# Mutating a minibinder against a Pseudomonas calcium-binding protein

A phenylalanine sits in a loop near the start of the target, just beyond a short strand bearing two leucines. The target is a calcium-binding protein from Pseudomonas, possibly just one domain of it, and the binder is a 77-residue minibinder.

Target sequence: KGNDTLLGTFNSDTYLFELGDGQDTIIELSGNDTLLFTQDINSTDLWLQRTGNNLELSVLGSDDKVTISNWYASASNHVETIKTADGKTLLDSQVQNLVNAMAAFAPPTAGNSNLTPEQRAQLEVVIAANWH

Starting binder: GPGVIVIDRSDGEVFVAPAHNTSRAYRVKLEDLSSADLDEWFVRDGRRAVDAIADRSPRMRRAFARLLAEYERRRAA

Structure prediction before any mutation:
Amino acid sequence: KGNDTLLGTFNSDTYLFELGDGQDTIIELSGNDTLLFTQDINSTDLWLQRTGNNLELSVLGSDDKVTISNWYASASNHVETIKTADGKTLLDSQVQNLVNAMAAFAPPTAGNSNLTPEQRAQLEVVIAANWH
Amino acid sequence: GPGVIVIDRSDGEVFVAPAHNTSRAYRVKLEDLSSADLDEWFVRDGRRAVDAIADRSPRMRRAFARLLAEYERRRAA
């Protein structure tokens, strides 16, 4: 396992991410693309934040992370659909709602995130409103 | 859509995976591609993939050029 850079084509691509994949970077080309989190990575397990121009999706309780390069530089750099093991789907248009909501909390520490019951309840509301 | 994704590992190895499934179980190191895999992936997407990636990353352009050269070598054999 290592940190990988994945460079797709301008066809429709599906990027699969599993627990233990490490810290991977996706460089998007055009197309209608999907990022799929498998192996019990559920919508409630993902922490979304902006870092520079990049979008980062961190798996809570792990050092695993997916970085989508230059997400904020152009909409053409988005994956359009993010799916999780619990069967939920997040569209690229809904990502910023989660990033904004999660920015109100302290970022999780690497490898461990102990959200308070209040924080978890607040996140559950935002997750339910955006993950379909 | 059909296609390939090029995977540039931090350990210096380059892999390819089908565009519909980049799971580690489906990743194939460049030098280990079977002739059938090369035929399927390059006939369908090879030139378009090289063109699409060429300006995005010199490292990935070189990786694709190596893959195309291996494909041509195997077809000639």
């Amino acid at each position: 396992k290592g940190n990988d850079t994945l460079l797709g084509t301008f066809n429709s691509d599906t990027y699969l991410f599993e627990l233990g994949d490490g810290q991977d970077t996706i460089i998007e080309l055009s197309g209608n693309d999907t990022l799929l989190f498998t192996q019990d990575i559920n919508s409630t397990d993902l922490w979304l934040q902006r870092t520079g121009n990049n979008l980062e999706l961190s798996v809570l309780g792990s050092d695993d992370k997916v970085t989508i390069s230059n997400w904020y530089a152009s909409a053409s750099n988005h994956v359009e659909t993010i799916k999780t093991a619990d069967g939920k789907t997040l569209l690229d248009s809904q990502v910023q709602n989660l990033v904004n909501a999660m920015a109100a909390f302290a970022p999780p520490t690497a490898g461990n995130s102990n959200l308070t019951p209040e924080q978890r309840a607040q996140l559950e509301v935002v997750i339910a409103a955006n993950w379909h | 859509g059909p296609g390939v994704i090029v995977i540039d590992r931090s350990d210096g190895e380059v892999f390819v995976a089908p565009a519909h499934n980049t799971s580690r179980a489906y990743r194939v190191k460049l030098e280990d591609l079977s002739s059938a895999d090369l035929d399927e992936w390059f006939v369908r997407d090879g030139r378009r993939a090289v063109d699409a990636i060429a300006d995005r990353s010199p490292r990935m352009r070189r990786a694709f050029a190596r893959l195309l050269a291996e494909y041509e070598r195997r077809r000639a054999a």

All structures and effects on binding described here are computed, so they are plausible estimates rather than measurements. The starting binder has no reliably predicted position on the target. Each mutant is made from the best design so far and compared with it.

## Val28Ile

Binder Val28 lies in a loop, and without a dependable starting complex it has no contacts to assign. With isoleucine here, the mutant ranks far better and becomes the best design so far. Ile28 makes no consistent contact with the target, so the interface does not explain the gain. The extra methyl group may act within the binder.

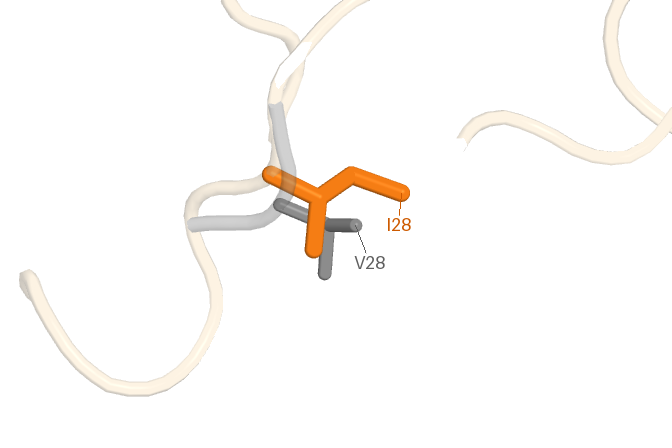
Val28Ile, with no target residue near enough to draw; close-ups show the old side chain in gray, the new one in orange and target residues in blue. Only one of the repeated predictions is pictured each time, with dashes for its possible hydrogen bonds; the text follows the consensus of the predictions, so the two can differ.

## Arg24His and Ala49Val

Arg24, in a binder loop, lies against target Asp21 and forms a salt bridge with it. Ala49, in the first helix, grazes target Phe10 and Leu29. The double mutant is predicted to bind far worse and is dropped. It has no dependable placement on the target. Histidine is shorter than arginine and mostly uncharged, so losing the salt bridge is a plausible cause, although valine could also crowd the helix face.

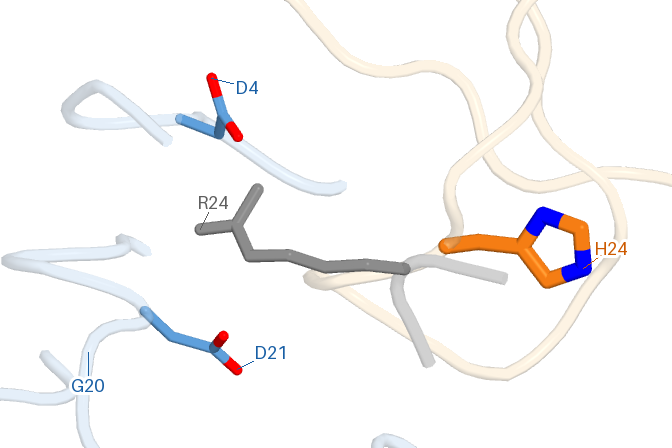
Arg24His, with target Asp4, Gly20 and Asp21.

## Glu70Val

Binder Glu70 belongs to the second helix and has no lasting contact with the target. Valine here is expected to hurt greatly, and glutamate stays. Val70 makes no steady contact either, leaving the cause uncertain, though valine is a poorer helix former.

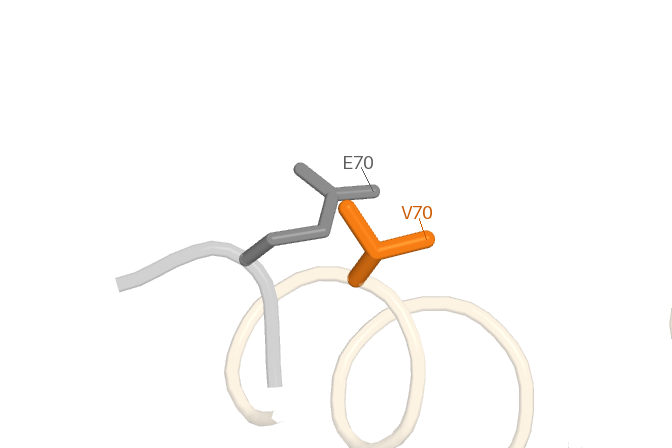
Glu70Val, with no target residue close enough to be shown.

## Asp45Leu and Ser57Val

Asp45, in the binder's first helix, lightly touches target Thr9, Phe10 and Asn11, while the binder's loop residue Ser57 brushes target Ile27. The mutant ranks far worse, and neither mutation is kept. No convincing complex emerges. Both mutations replace polar groups with hydrophobic ones, and their effects cannot be separated.

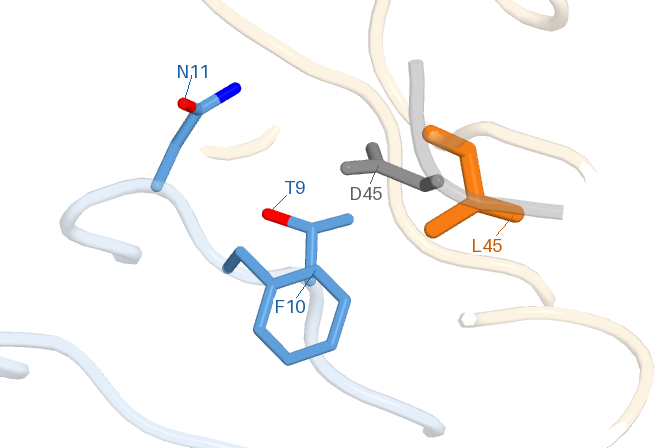
Asp45Leu, with target Thr9, Phe10 and Asn11.

## Asp8Ala and Ala25Asp

Asp8, in the binder's first strand, forms a backbone hydrogen bond with the backbone of target Thr5. Binder Ala25 lies in a loop without steady target contact. The modelled interface improves greatly, and both mutations join the best design so far.

Ala8 keeps the backbone bond, and Asp25 has no regular partner on the target. Elsewhere, binder Arg9 now rests against target Gly2, and binder Arg59 hydrogen-bonds to the backbone of target Asn3. Removing a negative charge from a strand that binds near target aspartates may help, but neither mutation is tested alone.

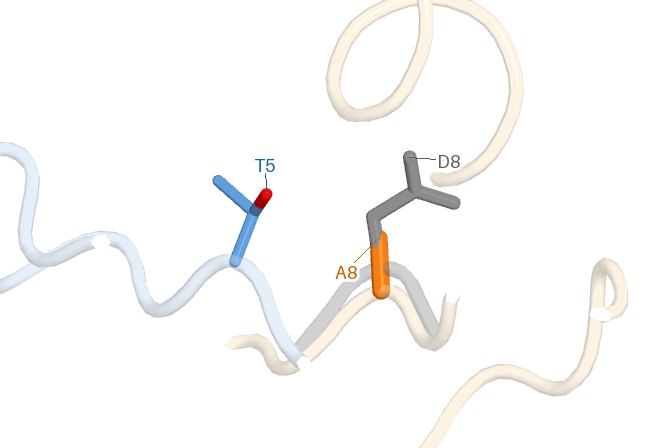
Asp8Ala, with target Thr5.

## Ser10Asp and Phe64Arg

The binder's loop residue Ser10 lies against target Asn3 and hydrogen-bonds to its backbone. Phe64, in the second helix, presses on target Leu7. Predicted binding is reduced, so the pair is discarded.

Asp10 preserves the serine's contacts and adds a hydrogen bond to Asn3, and new contacts appear elsewhere, including a salt bridge from binder Arg9 to target Asp4. Arg64, however, loses hold of Leu7. The loss of this hydrophobic packing may outweigh the gains, though the aspartate could share the blame.

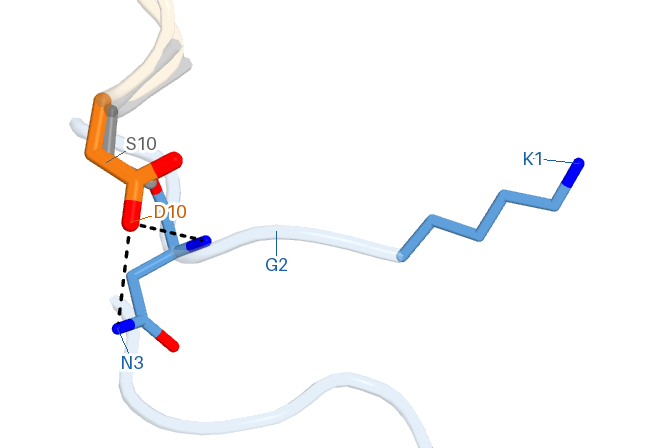
Ser10Asp, with target Lys1, Gly2 and Asn3.

## Ser57Ile

Binder Ser57 now makes glancing contact with target Thr5 and Ile27. With isoleucine in its place, the modelled interface deteriorates sharply, and serine is retained. Ile57 does pack against Ile27, so an added hydrophobic contact is no guarantee of a better design. Like the valine tried earlier, isoleucine branches close to the backbone, which this loop may tolerate poorly.

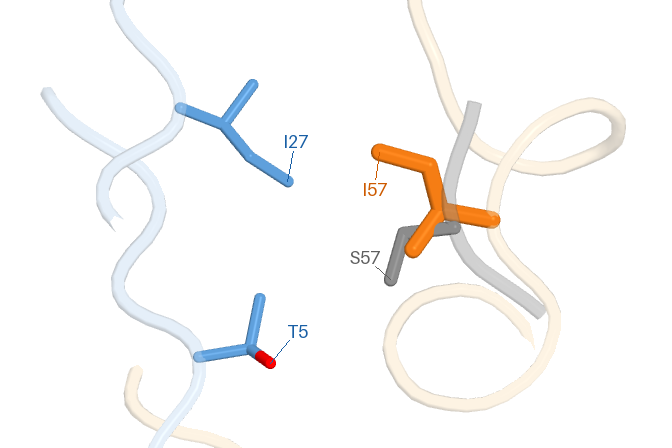
Ser57Ile, with target Thr5 and Ile27.

## Arg9Lys

Arg9, in the binder's first strand, rests against target Gly2. Lysine leaves predicted binding essentially unchanged, and the best design so far keeps arginine. Lys9 forms a salt bridge with target Asp4, while neighbouring binder Ser10 loses its hydrogen bonds and packing with target Asn3. The gain and the losses may roughly cancel.

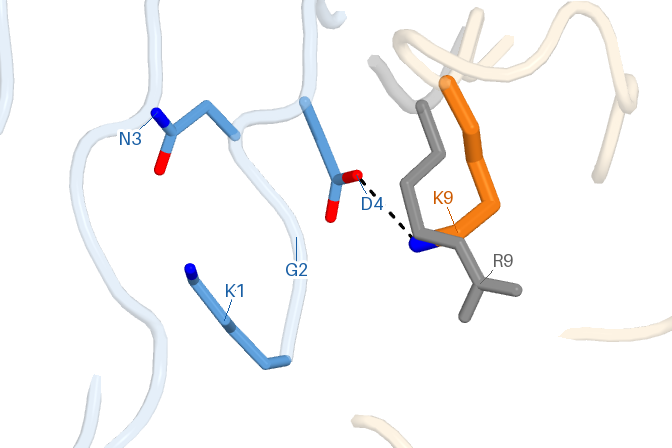
Arg9Lys, with target Lys1, Gly2, Asn3 and Asp4.

## His20Ala, Ala49Leu and Ala52Leu

His20, in a binder loop, skims target Thr14 and Leu16. In the first helix, Ala49 and Ala52 lightly touch target Phe10 and Leu29, and Ala49 also reaches target Leu7. This mutant ranks far worse and is set aside.

Ala20 keeps the same faint contacts. Both leucines pack against Phe10, and Leu49 also against Leu29, but binder Ser10 loses a hydrogen bond to the target Asn3 backbone. Larger side chains may displace the helix. That would fit the earlier Ala49Val mutant, although neither mutant isolates position 49.

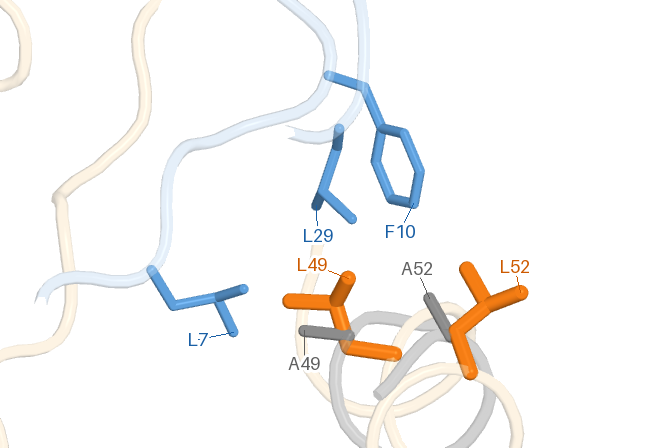
Ala49Leu and Ala52Leu, with target Leu7, Phe10 and Leu29.

## Asn21Arg and Arg48Trp

Binder Asn21 sits in a loop against target Leu16, and Arg48, in the first helix, lies against target Phe10. Together the mutations are expected to hurt badly, and neither is carried forward.

Trp48 still packs on Phe10, whereas Arg21 only grazes target Thr14 and Leu16. Some packing is gained elsewhere, but binder Ser10 again loses a hydrogen bond to target Asn3. The compact asparagine may fit better, or the bulky tryptophan may shift the binder.

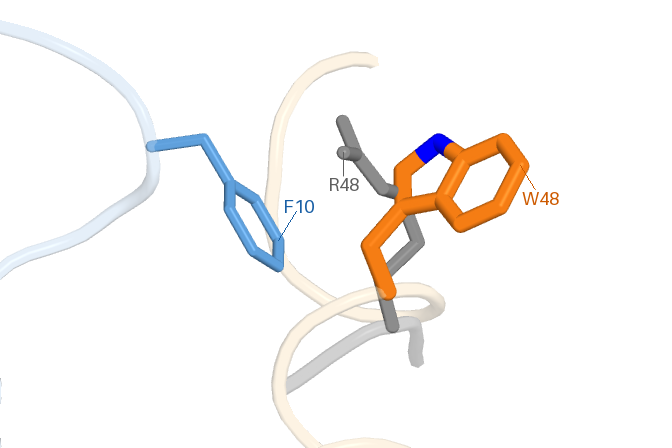
Arg48Trp, with target Phe10.

## Ile7Gln and Arg9Leu

Both positions lie in the binder's first strand, where Ile7 packs against target Asp4 and Leu6, and Arg9 against target Gly2. The mutant is predicted to bind far worse and is not kept.

Gln7 holds only Leu6, and Leu9 moves against Asp4. Binder Ser10 loses part of its grip on target Asn3, while binder Arg24 and Asp45 gain contacts. The chemistry looks mismatched in both places, with a polar amide against a leucine and a hydrocarbon against an aspartate.

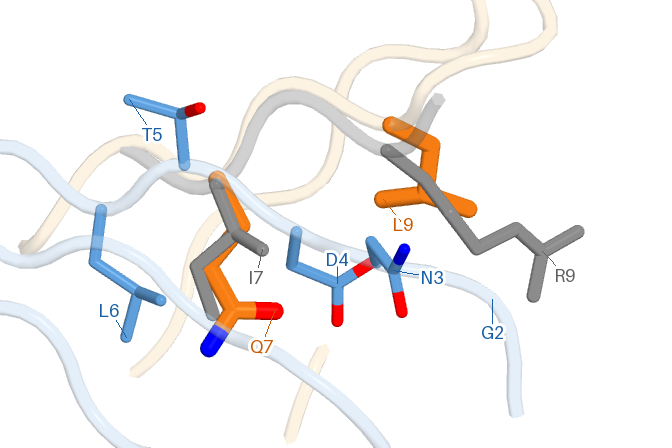
Ile7Gln and Arg9Leu, with target Gly2, Asn3, Asp4, Thr5 and Leu6.

## Arg56His

From a binder loop, Arg56 makes light contact with target Ile27, Glu28, Ser69, Asn70 and Asn77. The histidine mutant ranks worse, so arginine remains. His56 brushes only Asn70, and binder Arg24 trades its packing on target Asp21 for target Lys1. A shorter polar side chain seems to offer this surface little.

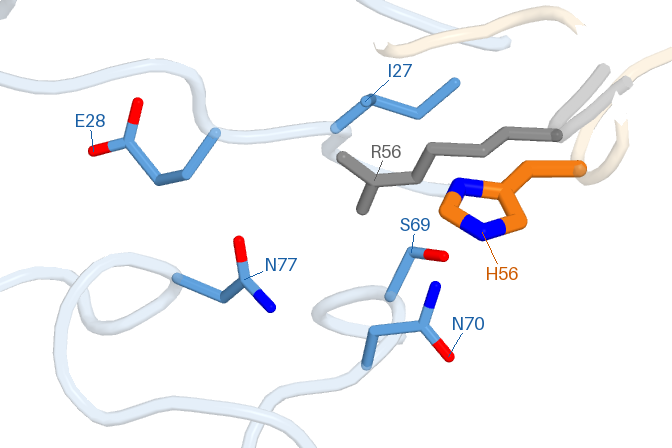
Arg56His, with target Ile27, Glu28, Ser69, Asn70 and Asn77.

## Ile7Ala

Binder Ile7, which covers target Asp4 and Leu6, is now mutated alone. Predicted binding is reduced, and isoleucine stays. Ala7 only skims target Thr5 and Leu6, and new salt bridges from binder Arg9 to target Asp4 and binder Arg24 to target Asp24 do not compensate. Taken with the glutamine mutant, this suggests a need for hydrophobic bulk at position 7.

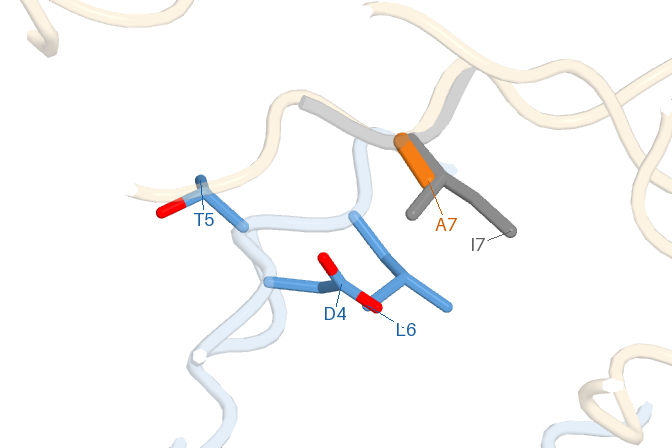
Ile7Ala, with target Asp4, Thr5 and Leu6.

## Arg9Glu and Met60Lys

Binder Arg9 contacts target Gly2, while Met60, in the second helix, lies against target Thr5 and Leu7. The mutant ranks far worse and is rejected. It has no reliable docked position. Glutamate would bring a negative charge near target Asp4, and lysine would put a charge against Leu7. Either could be responsible.

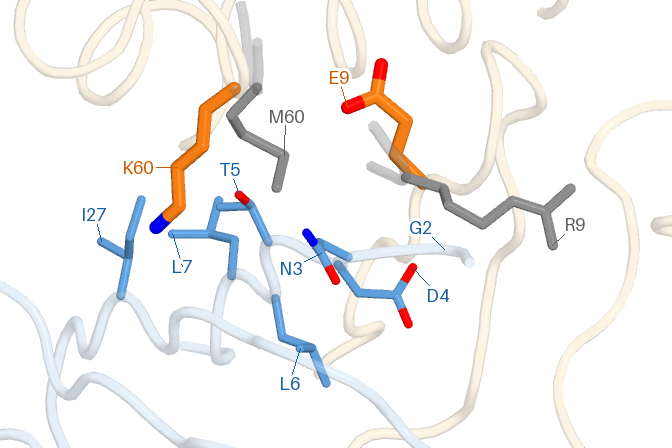
Arg9Glu and Met60Lys, overlaid on the earlier design's pose, with target residues including Gly2, Asp4, Thr5 and Leu7.

## Val4Ile, Ser10Ala and Arg56Phe

Val4, in the binder's first strand, grazes target Thr9. Binder Ser10 hydrogen-bonds to target Asn3, and binder Arg56 loosely touches target Ile27 and nearby polar residues. The modelled interface improves, making this mutant the best design so far.

Phe56 packs against target Leu7, Ile27 and Leu29. Ile4 lightly touches target Leu7 and Thr9, and Ala10 retains only the bond between its backbone and that of Asn3. Binder Asp45 settles against target Thr9 and Phe10, while binder Arg9 leaves target Gly2. A nonpolar ring on a hydrophobic patch is an attractive explanation, and would fit the poorer result with polar histidine, but no mutant isolates Phe56.

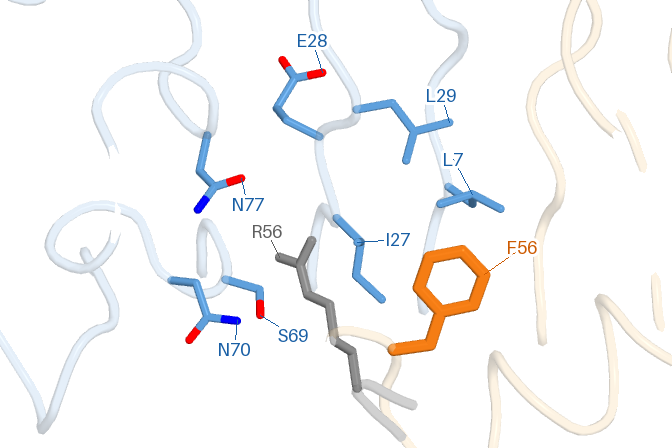
Arg56Phe, with target residues including Leu7, Ile27 and Leu29.

## Ala10Val

Binder Ala10 is joined to target Asn3 by a hydrogen bond between their backbones. With valine, predicted binding is greatly reduced, and alanine is retained. The mutant cannot be placed on the target with confidence. Serine, aspartate and alanine can all support the backbone bond, so valine's branching next to the backbone may disfavor the loop shape it requires.

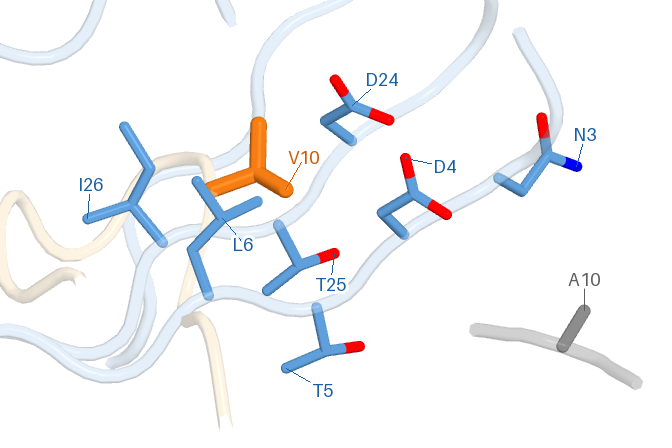
Ala10Val, overlaid on the earlier design's pose, with target residues including Asn3, Asp4, Thr5 and Asp24.

## What this target wants from a binder

The best design overall carries Val4Ile, Asp8Ala, Ser10Ala, Ala25Asp, Val28Ile and Arg56Phe. It ranks far better than the start, and its interface is predicted with confidence.

Final binder: GPGIIVIARADGEVFVAPAHNTSRDYRIKLEDLSSADLDEWFVRDGRRAVDAIADFSPRMRRAFARLLAEYERRRAA

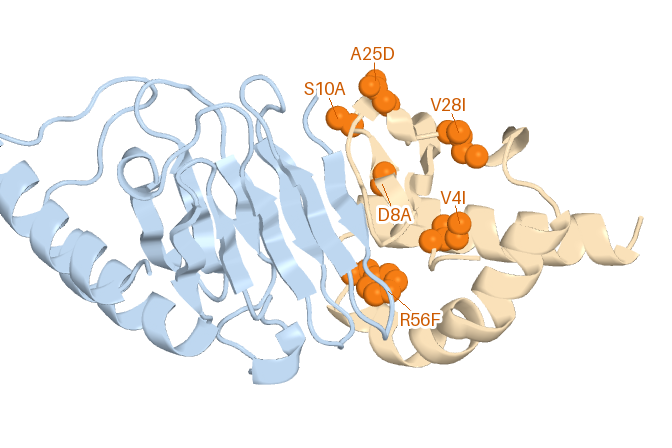
The final complex, with the target in pale blue, the binder in pale orange and side chains that differ from the start as orange spheres.

The predictions favor a binder that pairs a strand with the target. The backbones of binder Val6, Ala8 and Ala10 hydrogen-bond to those of target Leu7, Thr5 and Asn3, respectively, and binder Ala19 adds a backbone bond to target Thr14.

Hydrophobic side chains surround this pairing. Binder Ile5 and Ile7, together with Thr22, cover target Leu6. Binder Phe56, Met60 and Phe64 gather on target Leu7, with Phe56 and Met60 also reaching target Ile27. Target Phe10 rests against binder Asp45, Arg48 and the small Ala49.

The target's acidic residues are best met with positive charge. Binder Arg24 forms salt bridges with target Asp4 and Asp21, binder Arg27 forms one with Asp4, and either arginine or lysine serves at binder position 9.

The predictions disfavor shrinking Ile7 or placing valine at binder position 10, isoleucine at 57, histidine at 56 or valine at 70. Less certainly, since these mutations come only in combination, they argue against charges at binder positions 60 and 64 and against added bulk facing target Phe10.